# Designing a minibinder against a Nocardioidaceae serine acetyltransferase

Target, serine acetyltransferase from Nocardioidaceae: MVTPSSDAPSFRDLVFSDYARYRPGARQGWLHVLLRVPSVPGLLASLLLRSQQCLFRSGHVTAAHSLRTLGNVLVGADFGAGMQVGRGFMLAHPVGVTIGFGLVIGDDVTFAGGVTCAARHYDARPGREQEFATIGDGVLIGANAVLVGGVTIGRNAVVGANSVVLSDVPEDAVVMGSPARRVGTREDAS

Starting binder: PSRAELIARLKALYAEEKEIVDREVPAIFRAMKGDEEGKAEANRLADEEDVIAAQVDEVERQLQ

A model of the two together, with the target as the first chain:
């Protein structure tokens, strides 16, 4: 098996970082991960996402795209092969989640169910090259939220359930609504 | 323009923005499924939202 370069986290490193989010304090190991797949709703989705991510980074683009279809069938989620997802990504409810091809997600981010990260414009116009969100570390995205286009979600921000985000979200901000507007600061949610 | 007039304009712009978003989100979902009319509608509505968002930003700056 061809391993990724030493500059990128390995499939094992990414999977184990995700597992720690679902089962804080649990022993790490492939047996421990695999035994929890039937009882941890997001873990299968995490395994598929990390497989696609690592295959794409290794140049196995066709294989990465093939796993996208399997993700649709097995977990009801759609993961774009070219996404960049940091360590400790938690899919609390993977069903209905759509992660766009160029999405950038930091460390320790949590998505609830039905989160959609979509491009805003569907043609290749000049000056529209930044079409996918950048999501900072520690962000929480509530159920059925929609992130549209090249918005930046600052670290530790919270996007409320059923929100439509069309503008940048400052770090630590809590936003809600359609379109989303700032309603508070995360320290209030402690 | 007075502060009261700016606040009234902002409320009207937010209502317009919401109306556009309410049509935009379903068009985005149709576009994701490959619907060509959905793609065109999503693009038109995104452009309309950009115009309204710029007007909202302008009024908010005047209120600061």
């Amino acid at each position: 098996m061809v391993t990724p370069s030493s500059d990128a986290p390995s499939f094992r490193d990414l999977v184990f970082s995700d597992y720690a989010r679902y089962r804080p304090g649990a022993r790490q190991g492939w047996l421990h991960v695999l035994l929890r797949v039937p009882s941890v709703p997001g873990l299968l989705a995490s395994l598929l996402l990390r497989s696609q991510q690592c295959l794409f980074r290794s140049g196995h683009v066709t294989a990465a795209h093939s796993l996208r279809t399997l993700g649709n069938v097995l977990v009801g989620a759609d993961f774009g092969a070219g996404m960049q997802v940091g360590r400790g990504f938690m899919l609390a409810h993977p069903v209905g989640v759509t992660i766009g091809f160029g999405l950038v997600i930091g460390d320790d981010v949590t998505f609830a169910g039905g989160v959609t990260c979509a491009a805003r414009h569907y043609d290749a116009r000049p000056g529209r090259e930044q079409e996918f969100a950048t999501i900072g570390d520690g962000v929480l995205i509530g159920a059925n939220a929609v992130l549209v286009g090249g918005v930046t979600i600052g670290r530790n921000a919270v996007v409320g359930a059923n929100s439509v985000v069309l503008s940048d979200v400052p770090e630590d901000a809590v936003v809600m609504g359609s379109p989303a507007r700032r309603v508070g600061t995360r320290e209030d949610a402690s | 323009p007075s502060r009261a007039e700016l606040i009234a304009r902002l409320k009207a712009l937010y209502a317009e923005e919401k109306e556009i978003v309410d049509r935009e989100v379903p068009a985005i979902f149709r576009a994701m499924k490959g619907d060509e009319e959905g793609k065109a509608e999503a693009n038109r509505l995104a452009d309309e939202e950009d115009v309204i968002a710029a007007q909202v930003d302008e009024v908010e700056r005047q209120l600061q």

All structures and binding changes described here came from computational prediction, not from experiment.

## Helix 1 and the target's Ser178 to Arg181

With K18H, in the binder's first helix, predicted affinity increased greatly. Lys18 had only grazed the target's Ser178 and Pro179, whereas His18 formed a hydrogen bond to the Ser178 backbone. A compact ring probably holds a polar group against this loop more steadily than a flexible lysine can. This variant became the working design.

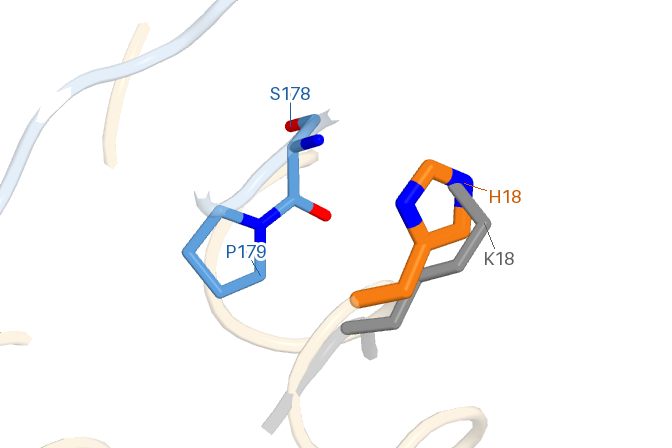
K18H beside target Ser178 and Pro179, with the old side chain in gray, the new one in orange and target residues in blue. The close-ups each come from a single predicted structure, whose polar contacts are dashed; some don't hold up in repeat predictions, and the text doesn't count them.

H18W was predicted to bind worse. Trp18 rested against the target's Ser178 but did not make the hydrogen bond, which suggests that histidine's value lay in a well-placed polar atom more than in aromatic surface. His18 stayed.

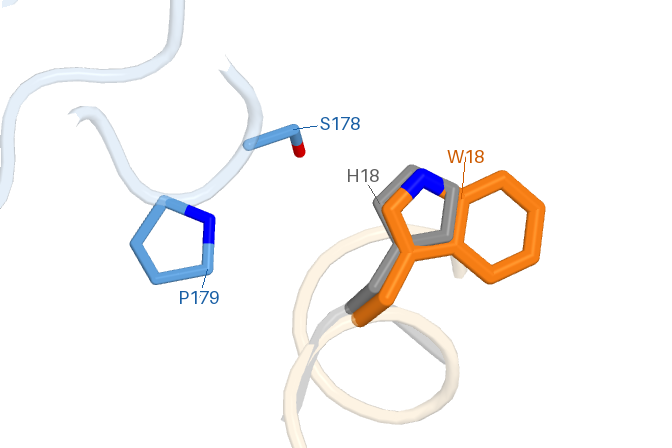
H18W with target Ser178 and Pro179.

A variant combining E17I, F29L and A31E was predicted to bind far more weakly, and no reliable pose emerged. In the working design, Glu17 lay against the target's Pro179 and formed a salt bridge with Arg181, Phe29 touched target Thr116 and Val146, and Ala31 met target Tyr122. Isoleucine cannot form that salt bridge, but any of the edits could have caused the loss.

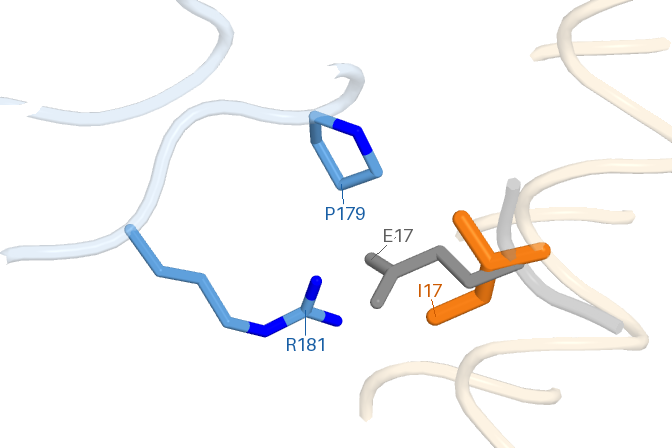
E17I with target Pro179 and Arg181, the variant laid onto the earlier design's pose.

E17I, H18D and A31G together were also predicted to be very harmful, leaving the binder's placement uncertain. They removed the charge that paired with the target's Arg181, the histidine that bonded to Ser178 and the methyl group facing Tyr122. Aspartate normally cannot donate a hydrogen bond, and glycine tends to loosen helices, so several causes were plausible.

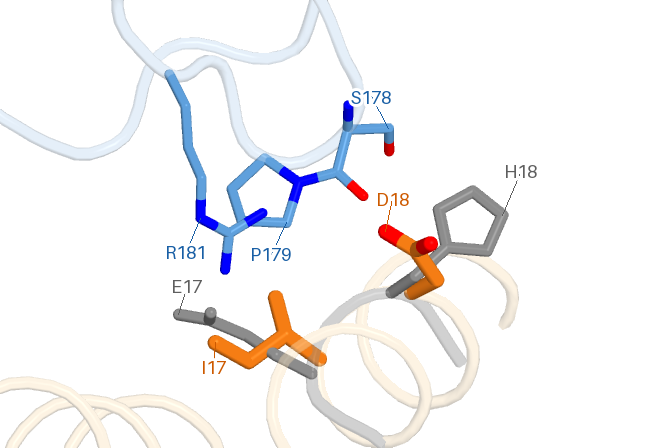
H18D and E17I with target Ser178, Pro179 and Arg181, the variant laid onto the earlier design's pose.

Predicted affinity decreased sharply for Y14I, E17F and A31N, again without a dependable pose. Binder Tyr14 and Glu17 had both engaged the target's Arg181, and their hydrophobic replacements offered it no countercharge. Asn31 also placed a larger, polar group where alanine had met target Tyr122, so the effects could not be separated.

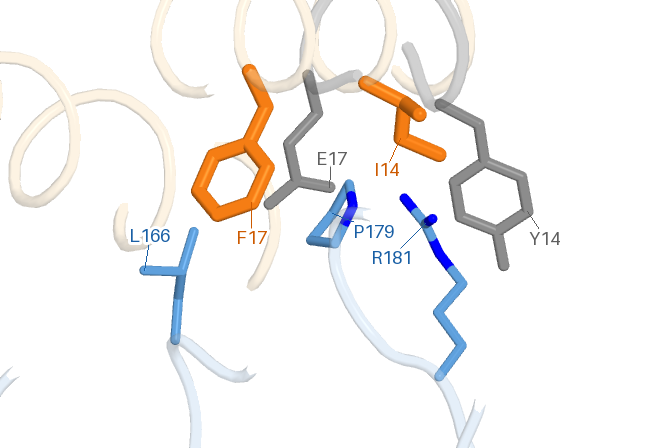
E17F and Y14I with target Leu166, Pro179 and Arg181.

## The target's Tyr122 and Arg120

A31Y alone was predicted to bind much worse, and the complex could not be modelled with confidence. The binder's Ala31 had sat against the target's Tyr122, as did Lys39, Ala42 and Asn43 from helix 2. There may have been no room for another large ring in that cluster.

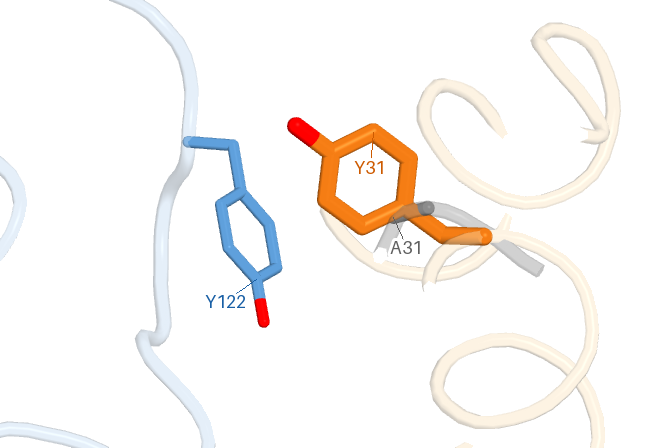
A31Y with target Tyr122.

D50G, in helix 2, brought a large decrease in predicted affinity and gave no trustworthy pose. The binder's Asp50 had formed a salt bridge with the target's Arg120. Glycine removed the charge and may also have destabilized the helix, so the working design kept its aspartate.

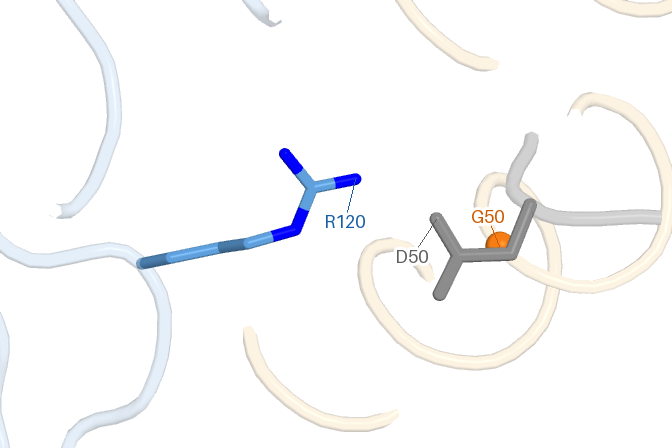
D50G with target Arg120.

## Along the face of helix 1

The variant carrying Y14E, E17R and H18L was predicted to bind far more weakly, with no convincing placement on the target. Arg17 put a positive charge where glutamate had paired with the target's Arg181, and Leu18 had no polar group for target Ser178. Glu14 gave up the ring that had leaned on Arg181. Each could have contributed.

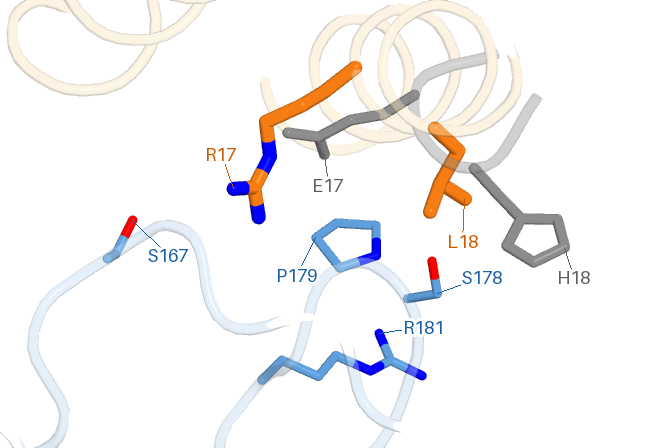
H18L and E17R with target Ser167, Ser178, Pro179 and Arg181.

Together, E17K, V21W and F29I were predicted to be strongly harmful. Binder Val21 had nestled among the target's Val164, Ser178 and Pro179. Trp21 instead met Leu166, Ser167 and Pro179 in a shifted pose, while Lys17 and Ile29 found no lasting partners. Binder Val25 and Met32 gained contacts, but Tyr14 left target Arg181, His18 lost its hydrogen bond and Glu24 lost its salt bridge to target Arg120. Tryptophan's bulk or the charge reversal may have displaced the helix.

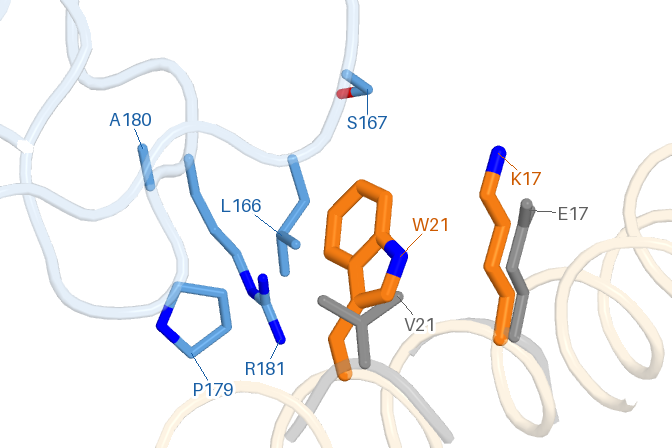
V21W and E17K with target Leu166, Ser167, Pro179, Ala180 and Arg181, the old binder laid onto the new pose.

E24Y was predicted to bind more tightly. In place of glutamate's salt bridge with the target's Arg120, Tyr24 hydrogen-bonded to that residue's backbone and lay against target Val148 and Leu166. Tyrosine seemed to suit this mixed surface, covering hydrophobic side chains with its ring while its hydroxyl reached the loop. The edit joined K18H in the working design.

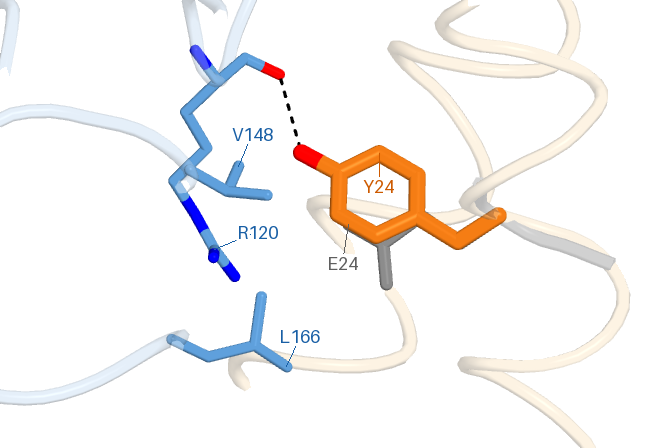
E24Y with target Arg120, Val148 and Leu166.

## Contacts across both helices

Predicted affinity increased with F29H, E49D and A53S, and all were carried forward. His29 kept phenylalanine's contact with the target's Thr116 but not with Val146. The shorter Asp49 retained glutamate's salt bridge to target Arg120 and no longer touched Leu166. Position 53 had no consistent target contact before or after, while binder Met32 newly reached target Ala118. These contacts did not clearly explain the gain, and no edit was tested alone.

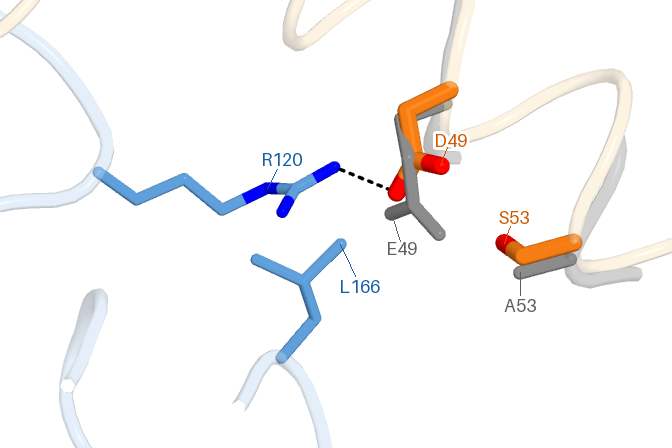
E49D and A53S with target Arg120 and Leu166.

V21I, K39M and A42L in combination were predicted to bind far worse and yielded no reliable pose. Ile21 added bulk where valine had fitted against the target's Val164, Ser178 and Pro179. Met39 and Leu42 both changed the binder surface around target Tyr122. Crowding at either site was possible, though this variant could not show which edit mattered.

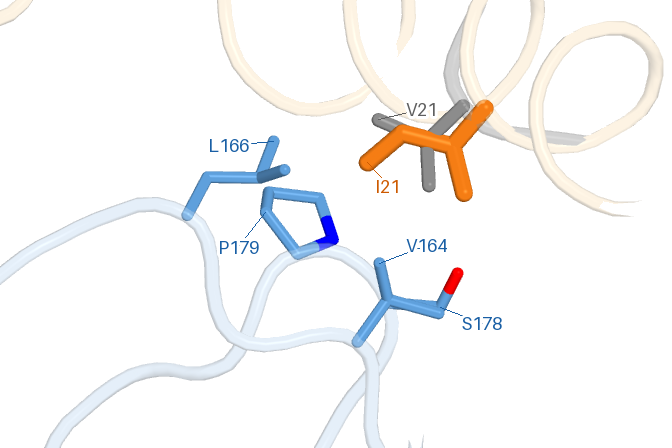
V21I with target Val164, Leu166, Ser178 and Pro179.

For V21D, predicted affinity decreased steeply. Asp21 still touched the target's Ser178 and Pro179 and even hydrogen-bonded to Ser178, but valine's contact with target Val164 was gone. Binder Val25 picked up target Val146. The cost of partly burying a charge in a hydrophobic spot probably outweighed these additions.

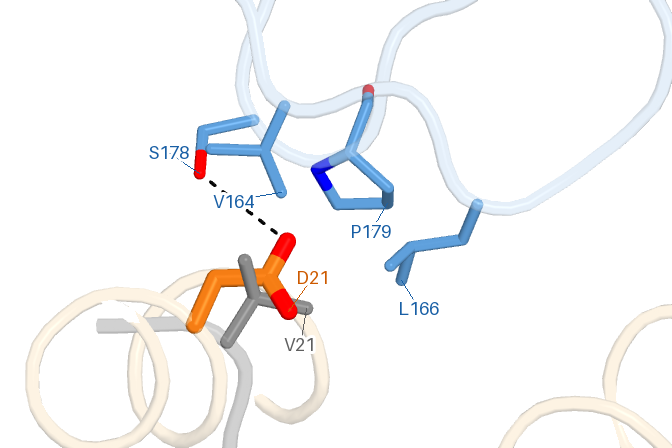
V21D with target Val164, Leu166, Ser178 and Pro179.

Y14E, tried by itself, was predicted to bind more weakly. Glu14 stayed against the target's Arg181 and added a salt bridge, so the contacts alone did not account for the loss. Binder Glu17 already paired with that arginine, and a broad ring may have been worth more than another acid.

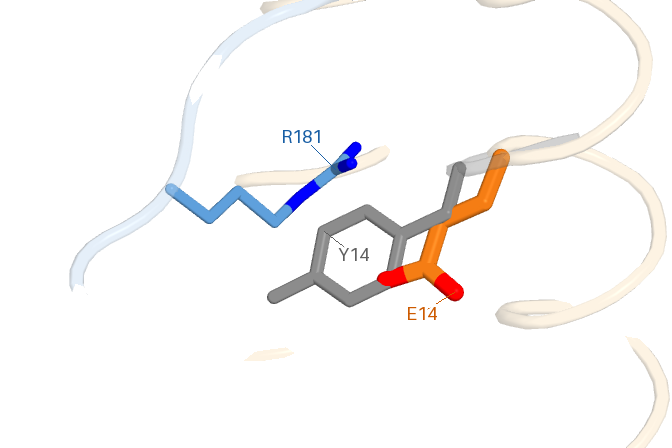
Y14E with target Arg181.

## Helix 2 and the target's Arg120 to Asp123

N43D was predicted to be harmful. The binder's Asn43 had hydrogen-bonded to the backbone of target Tyr122 and touched Tyr122 and Asp123. Asp43 kept these contacts, reached His121 and also bonded to the Asp123 backbone, but it brought a negative charge close to Asp123's own. Repulsion likely made the neutral amide the better fit.

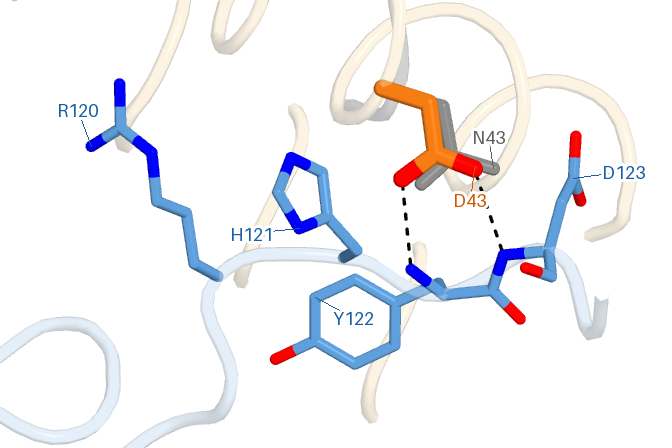
N43D with target Arg120, His121, Tyr122 and Asp123.

On its own, A42L was predicted to bind much more weakly. Leu42 touched the target's Tyr122, as alanine had, but binder Met32 lost target Ala118 and Tyr122, and binder Ile28 lost target Val148. A salt bridge gained between binder Asp47 and target Arg125 did not compensate. The larger side chain apparently propped helix 1 away from the target, and it may also have contributed to the earlier loss alongside V21I and K39M.

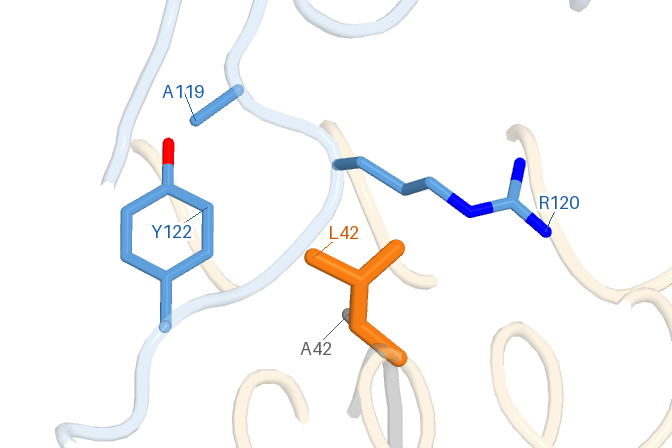
A42L with target Ala119, Arg120 and Tyr122.

A46T caused a large decrease in predicted affinity. The binder's Ala46 had lain against the target's Arg120 and hydrogen-bonded to it through its own backbone. Thr46 bonded to the Arg120 backbone, while binder Tyr24 lost its bond to that backbone and Val25 gained contact with target Val146. The branched side chain may have crowded or competed with Tyr24, and alanine was retained.

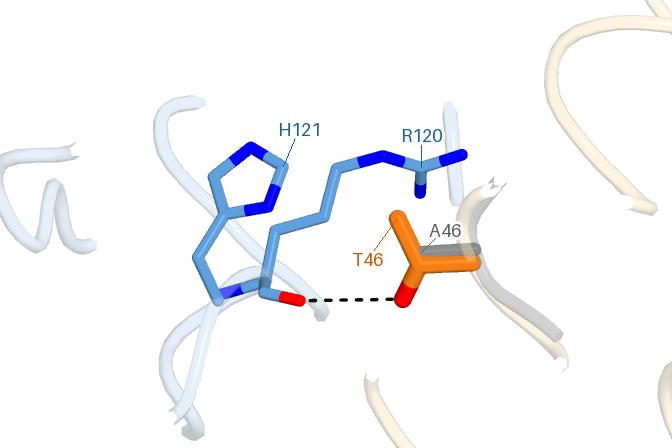
A46T with target Arg120 and His121.

## What this target wants from a binder

The best design overall carried K18H, E24Y, F29H, E49D and A53S. It was predicted to bind far better than the starting binder, and its interface was modelled with confidence.

Final binder: PSRAELIARLKALYAEEHEIVDRYVPAIHRAMKGDEEGKAEANRLADEDDVISAQVDEVERQLQ

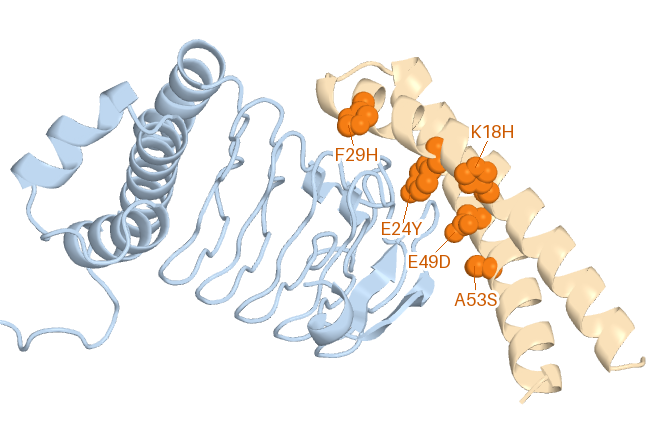
The whole final complex, with the target in pale blue, the binder in pale orange and side chains that differ from the start as orange spheres.

On helix 1, the predictions favored histidine at binder position 18 for the target's Ser178 backbone, and a modest hydrophobic valine at 21 against target Val164 and Pro179. Near target Arg181 they favored tyrosine at 14 and probably glutamate at 17, although Glu17 was only ever replaced along with other residues. Tyrosine at 24 linked the target's Arg120 backbone to its Val148 and Leu166, while binder Val25, Ile28 and Met32 supplied further hydrophobic packing.

Around the target's loop from Arg120 to Asp123, the predictions favored small alanines at binder positions 31, 42 and 46, a neutral amide at 43, and aspartate at 50 to pair with Arg120. His29, Asp49 and Ser53 were supported only as a group.

The edits to avoid, by these predictions, were added bulk at the alanine sites, a negative charge at binder position 21 or beside target Asp123, and removal of the His18 or Asp50 side-chain interactions. A new hydrogen bond or salt bridge was not enough when it came with likely repulsion, lost packing or a displaced neighbor.